Nanobody designs against small ribosomal subunit protein bS6m

The target is small ribosomal subunit protein bS6m from Ogataea: MLYELAAIARVANPLAAHVEAKELATTLGKMIIRNNGVVREVIGLGLKPLPKIFKKAGERHFQGSHFVILFDSSSAVQREILRSLKNDPRVIRSFLTKVDDSKNYNAGSSVTRAIKAIKEHGYEKSIPL

The starting nanobody, numbered sequentially rather than by an antibody scheme: DVQLQESGGGLVQAGGSLRLSCAASGSISDFLIMGWWRQAPGKEREFVARIFSGEYTYLADSVKGRFTISIDSAENTLALQMNRLKPEDTAVYYCFAIDLERYWGQGTQVTVSS

The two are predicted to dock like this:
Amino acid sequence: MLYELAAIARVANPLAAHVEAKELATTLGKMIIRNNGVVREVIGLGLKPLPKIFKKAGERHFQGSHFVILFDSSSAVQREILRSLKNDPRVIRSFLTKVDDSKNYNAGSSVTRAIKAIKEHGYEKSIPL
Amino acid sequence: DVQLQESGGGLVQAGGSLRLSCAASGSISDFLIMGWWRQAPGKEREFVARIFSGEYTYLADSVKGRFTISIDSAENTLALQMNRLKPEDTAVYYCFAIDLERYWGQGTQVTVSS
Repeated sequence: MLYELAAIARVANPLAAHVEAKELATTLGKMIIRNNGVVREVIGLGLKPLPKIFKKAGERHFQGSHFVILFDSSSAVQREILRSLKNDPRVIRSFLTKVDDSKNYNAGSSVTRAIKAIKEHGYEKSIPL
Repeated sequence: DVQLQESGGGLVQAGGSLRLSCAASGSISDFLIMGWWRQAPGKEREFVARIFSGEYTYLADSVKGRFTISIDSAENTLALQMNRLKPEDTAVYYCFAIDLERYWGQGTQVTVSS
């Protein structure tokens, strides 16, 4: 099954804004591949200020590094990924969307769907994207 | 800013081999994904192969068993070894790299004659 995951990674050092996002994307990609999945795309959306303070793992966040990962996996593997992300202090927020019709993949459409999923799962109240 | 430059394209007879290289201006170990797409005249770009984190390779079904993707850390290059070439492999081959941003090379022509 084809999934789109939108993630907001914390930024510990503003002078190195993507370091934790790249580490997170690497970890996610290895989890997917080691469980017989496929990583199709990783799309950075940049460092963005958050419209409100988000709290995660006892930390307050005013900005985050946004990216999308498009991948194939079983539903069991995607649920394990989401559970792992909820427990990862580097992840401020994450949103997953199942993509039907994987034969008609479009990277621009995938980014648009990922942004919508962020809005629908509570991110909408906090951040206009 | 990252710059990618392909080399090794050319004219080859069917059944022959070519090795494409892609040089990066920065360290190739910094990329999450590197790979190759191709575009034949009048057709959409087609995925060929990629390598994730310098370790995990994935090839399109149309080239699996004939093409090999690899990284040469000493040369700081991505390579595509193309064996048993067919006329249908004729295309411009583009290197790409992703470090959360996507970068493209300018392409190298591969022409396979009957």

All structures and binding changes here come from a computational model of the interface, not from measurement.

The first mutant combines F52W and E55A in the binder's CDR2. Phe52 lies against the target's Thr26, Gly29, Ile33 and Val39, while Glu55 only grazes its Lys30. The pair ranks far worse than the start, and the model cannot place it with confidence. Tryptophan may be too bulky here, but the two swaps cannot be judged separately.

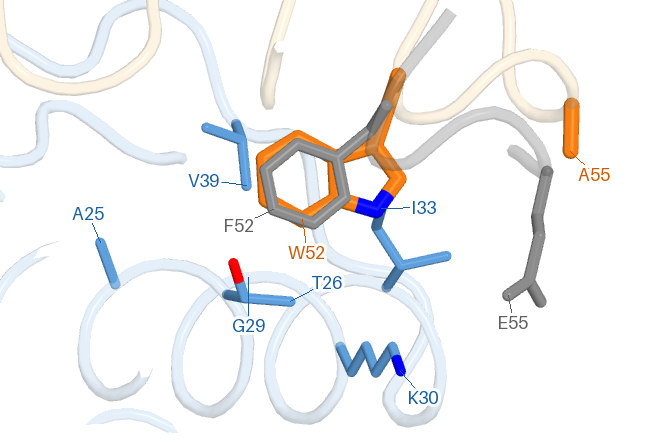
F52W and E55A near target Thr26, Gly29, Lys30 and Ile33, with old side chains gray, new ones orange and target residues blue. Throughout, dashed lines are the polar contacts of just the one model drawn; the text counts only contacts that most of the models share.

L32F changes a CDR1 leucine that rests on Ala25 and Thr26 of the target's helix. Computed binding goes down sharply, and no reliable complex emerges. A rigid ring probably does not fit where leucine sits against the helix.

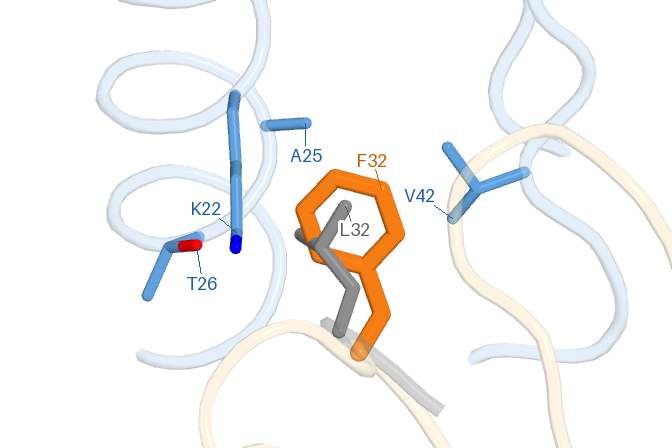
L32F beside target Lys22, Ala25, Thr26 and Val42.

Next door in CDR1, I33M replaces an isoleucine that just reaches the target's Val39 and Val42. This mutant ranks better and becomes the best design so far. Met33 brushes target Val39 and Arg40, and the binder's Tyr56 now leans on target Arg34. An unbranched side chain may let its neighbours settle, though such light contacts explain little.

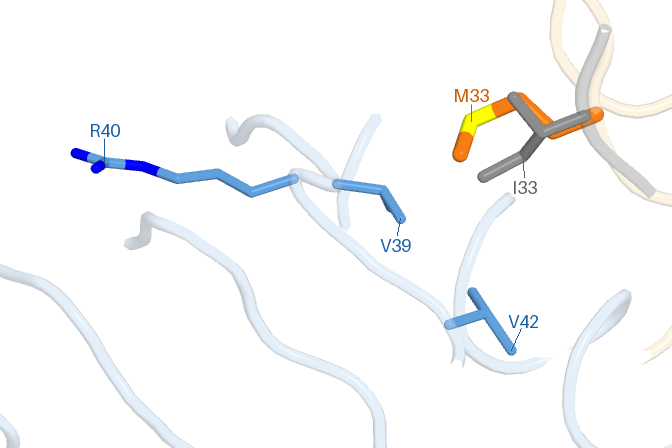
I33M with target Val39, Arg40 and Val42.

F52W is then paired with R102E in CDR3. Phe52 covers Thr26, Gly29, Lys30 and Ile33 on the target's helix, and Arg102 forms a salt bridge with target Glu41. The combination is predicted to be severely damaging, with no dependable binding mode. Crowding at 52 and repulsion between two glutamates are both plausible causes.

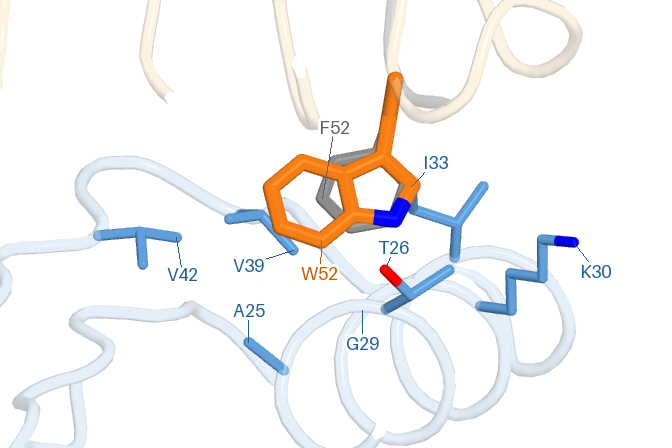
F52W, laid onto the earlier design's pose, near target Thr26, Gly29, Lys30 and Ile33.

L100F alters a CDR3 leucine that touches target Ala21 and makes a backbone-to-backbone hydrogen bond with target Gly44. The mutant is a poorer predicted binder. Phe100 keeps that bond and spreads over the target's His18, Ala21, Lys22, Ala25, Val42, Gly44 and Phe67. Target Lys22 gains a salt bridge from the binder's Asp99 but loses its hydrogen bond to the backbone of binder Asp30. That loss may offset the broader packing.

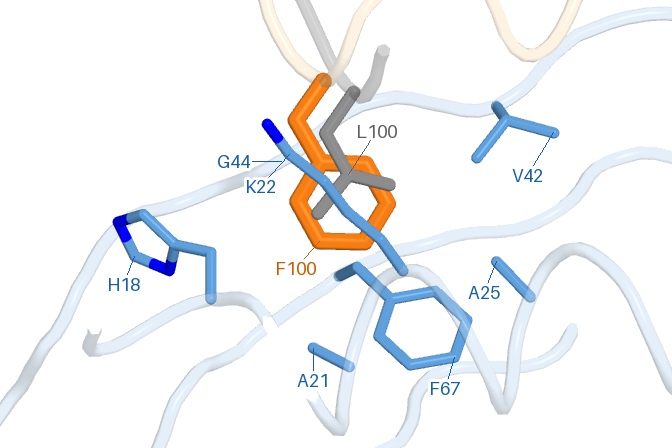
L100F among target His18, Ala21, Lys22, Val42 and Phe67.

F52R puts arginine in place of the ring that lies over target Thr26, Gly29, Lys30 and Ile33. It ranks far worse, and its placement is uncertain. A positive charge is probably unwelcome on a largely nonpolar patch next to a lysine.

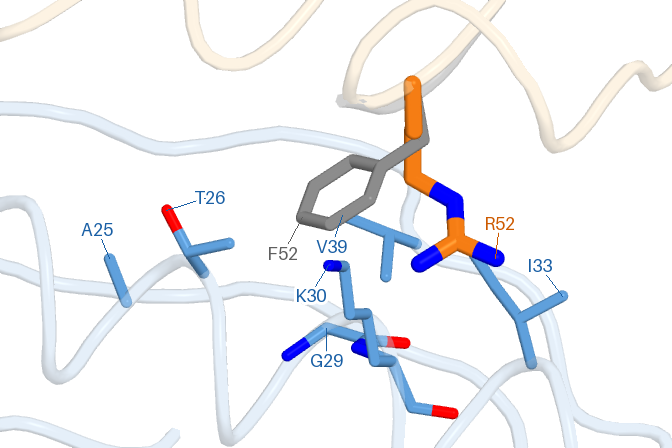
F52R, laid onto the earlier design's pose, near target Gly29, Lys30 and Ile33.

Another CDR2 mutant carries F52Y and Y58M, changing the same helix-facing ring along with a tyrosine that rests on target Val38. Computed binding falls steeply. The model finds no convincing arrangement, so the contacts cannot show which swap is responsible.

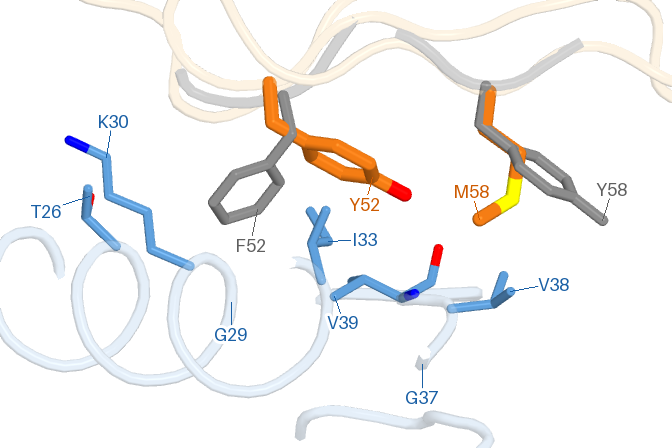
F52Y and Y58M, laid onto the earlier design's pose, near target Gly29, Ile33 and Val38.

R50E reverses the charge of a CDR2 arginine that hydrogen-bonds to the backbone of target Val39. The swap is predicted to be advantageous and joins Met33 in the best design so far. Glu50 only skims Val38, Val39 and Arg40 on the target's strand, and the binder's Tyr56 loses its packing against target Arg34. In CDR3, however, Asp99 gains a salt bridge to target Lys22 and a hydrogen bond to target His18, which Leu100 now also touches. A negative charge may suit the neighbourhood of Arg40 better than a positive one.

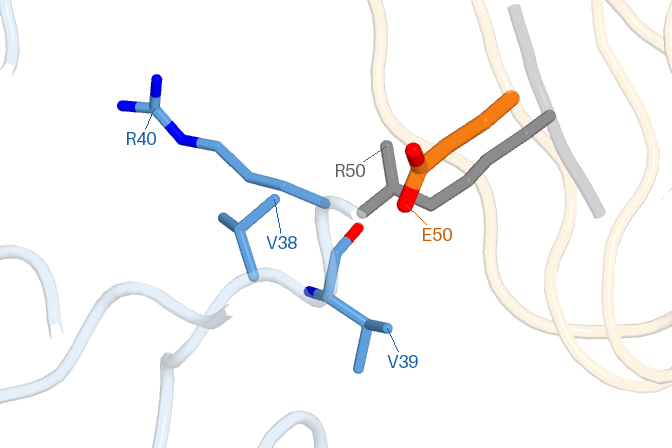
R50E beside target Val38, Val39 and Arg40.

Y58W enlarges the CDR2 ring that sits on target Val38. This mutant ranks worse. Trp58 still reaches only Val38, while the binder's Leu32 loses target Val42, and its Asp99 and Leu100 lose target His18. The extra bulk may nudge the binder without adding useful contact.

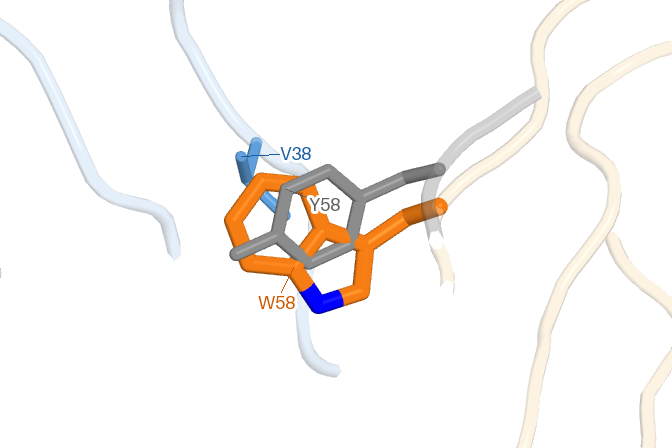
Y58W next to target Val38.

R102Y replaces the CDR3 arginine that lies along target Glu41 and pairs with its charge. The result is a much poorer predicted binder. Tyr102 hardly meets Glu41, and the binder shifts. Its Tyr56 regains target Arg34, but Leu32 leaves target Val42 and Asp99 loses its bond to target His18. The salt bridge, which neutral tyrosine cannot make, probably helps hold the binder in position.

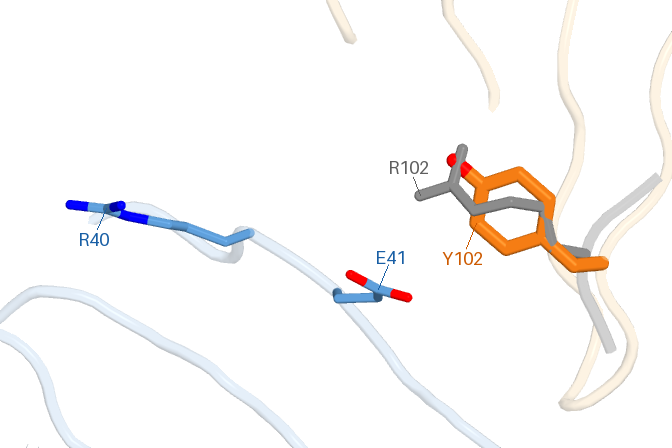
R102Y with target Arg40 and Glu41.

F52I substitutes a branched aliphatic side chain for the ring contacting target Thr26, Gly29, Lys30, Ile33 and Val39. Computed binding goes far down, and the complex is no longer confidently modelled. Hydrophobicity alone seems insufficient. Gly29 has no side chain, so it likely leaves a shallow spot on the helix that suits a flat ring.

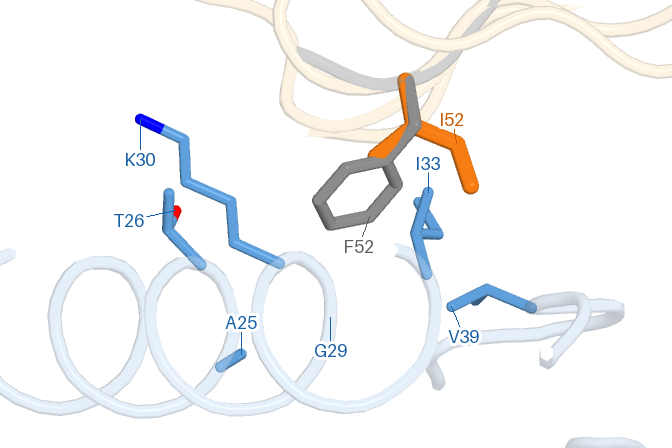
F52I, laid onto the earlier design's pose, near target Thr26, Gly29, Ile33 and Val39.

F52Y, now on its own, adds just a hydroxyl to that ring between the target's helix and Val39. It is predicted to be strongly damaging. Tyr52 hydrogen-bonds to the backbone of target Ala25 and keeps Gly29, Ile33 and Val39, but no longer lies against Thr26 or Lys30. The binder's Leu32 also loses target Val42, and its Asp99 the bond to target His18. Accommodating the hydroxyl appears to cost more than the new bond returns.

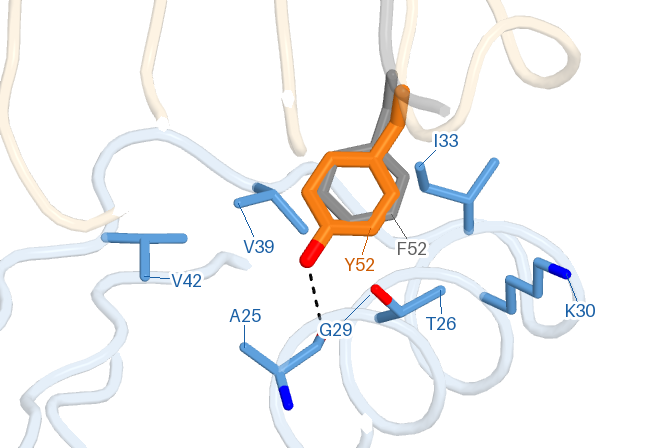
F52Y among target Ala25, Gly29, Ile33 and Val39.

F52V trades the phenylalanine spanning target Thr26, Gly29, Lys30, Ile33 and Val39 for a small side chain. The mutant ranks far worse and has no trustworthy docked position. Valine is presumably too short to cover the patch.

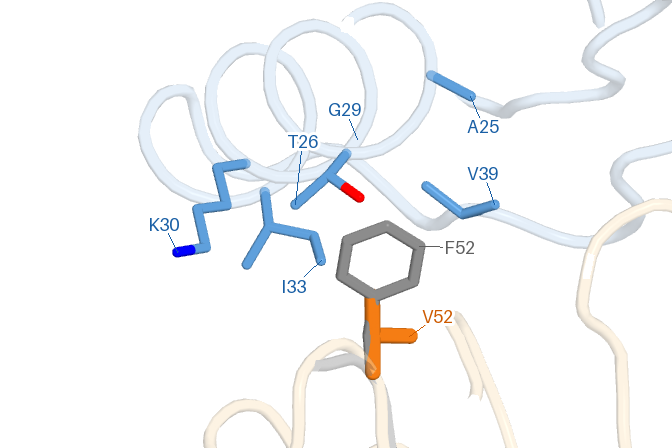
F52V, laid onto the earlier design's pose, near target Thr26, Gly29, Ile33 and Val39.

Y58V and L100F come together. Tyr58 rests on target Val38, while Leu100 touches target His18 and Lys22 and bonds to Gly44 through the backbone. Computed binding goes up, and both swaps enter the best design so far. Val58 meets the target's Ile33 as well as Val38. Phe100 keeps the backbone bond and nestles between the target's helix (Ala21, Lys22, Ala25) and strands (Val42, Gly44, Phe67). The binder's Glu50 gains a hydrogen bond to the backbone of target Val39, though Asp99 loses its bond to target His18. L100F alone ranked worse before Glu50 was present, so the ring may need Val58 or Glu50, or Val58 may supply the gain itself.

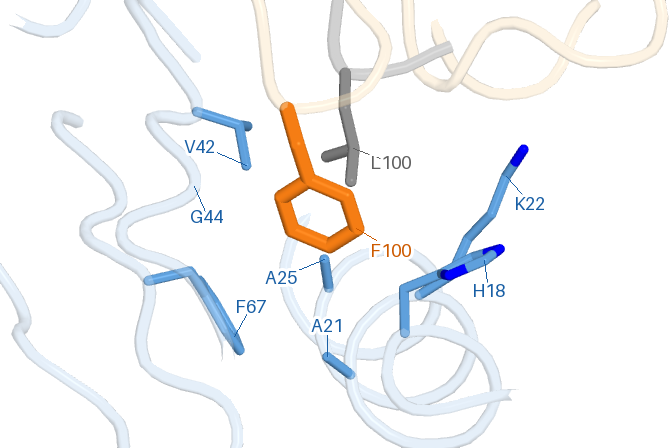
L100F among target Ala21, Lys22, Ala25, Val42 and Phe67.

M33I restores the original CDR1 residue in place of a methionine lying against target Val39. The reversion is a poorer predicted binder. The isoleucine still touches Val39, and the binder's Phe100 picks up target His18, but Glu50 and Phe52 both lose their hold on Val39. This supports the idea that methionine helps by accommodating its neighbours.

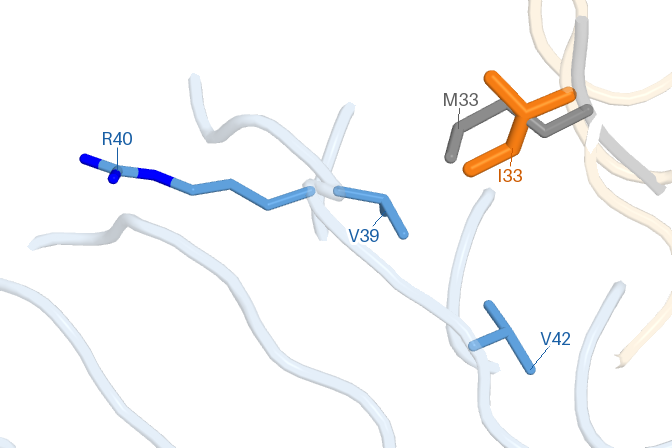
M33I with target Val39, Arg40 and Val42.

R102Y is tried on the current design, where Arg102 both pairs with target Glu41 and hydrogen-bonds to the backbone of target Arg40. It ranks far worse. Tyr102 lies against Glu41 but makes neither polar link. In CDR1, Asp30 loses its backbone bond to target Lys22 and Leu32 comes off target Thr26. Packing seems a poor substitute for the charge pair.

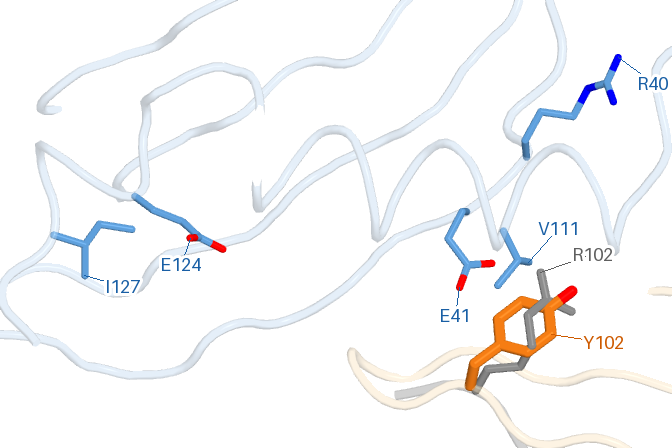
R102Y with target Arg40, Glu41, Val111, Glu124 and Ile127.

E50L replaces the CDR2 glutamate that hydrogen-bonds to the backbone of target Val39. Computed binding goes down, so Glu50 stays. Leu50 makes only glancing contact with target Ile33, Val38 and Val39, which probably cannot make up for the missing bond and charge.

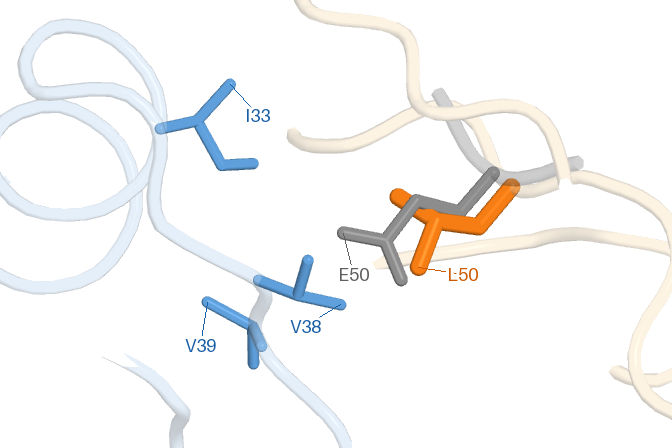
E50L near target Ile33, Val38 and Val39.

The best design overall carries I33M, R50E, Y58V and L100F, and ranks far better than the start, with a confidently predicted interface: DVQLQESGGGLVQAGGSLRLSCAASGSISDFLMMGWWRQAPGKEREFVAEIFSGEYTVLADSVKGRFTISIDSAENTLALQMNRLKPEDTAVYYCFAIDFERYWGQGTQVTVSS

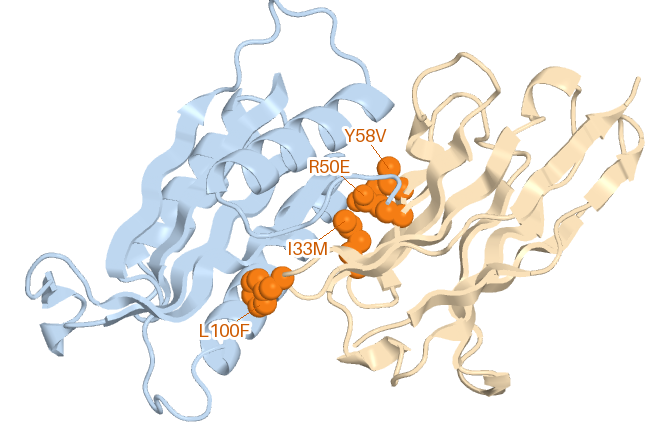
The final complex, with the target pale blue, the binder pale orange and side chains that differ from the start as orange spheres.

The predictions favor a binder that covers both the target's helix from Ala21 to Arg34 and the strand from Val38 to Gly44. They favor phenylalanine at binder position 52, over target Gly29, and arginine at 102, paired with target Glu41. Around these they prefer leucine at 32, flexible methionine at 33 and glutamate at 50, facing the backbone of target Val39. Valine at 58 and phenylalanine at 100 are favored as a pair, with the backbone at 100 bonded to target Gly44. The binder's Asp30 and Asp99 hold target Lys22, Tyr56 lies on the helix and Ile98 on the strand, although none of these was varied.

The predictions argue against smaller, charged or hydroxyl-bearing replacements for Phe52, phenylalanine at 32, tryptophan at 58, leucine at 50 and loss of the positive charge at 102. Tryptophan at 52 also looks unfavorable, though it appears only alongside other swaps.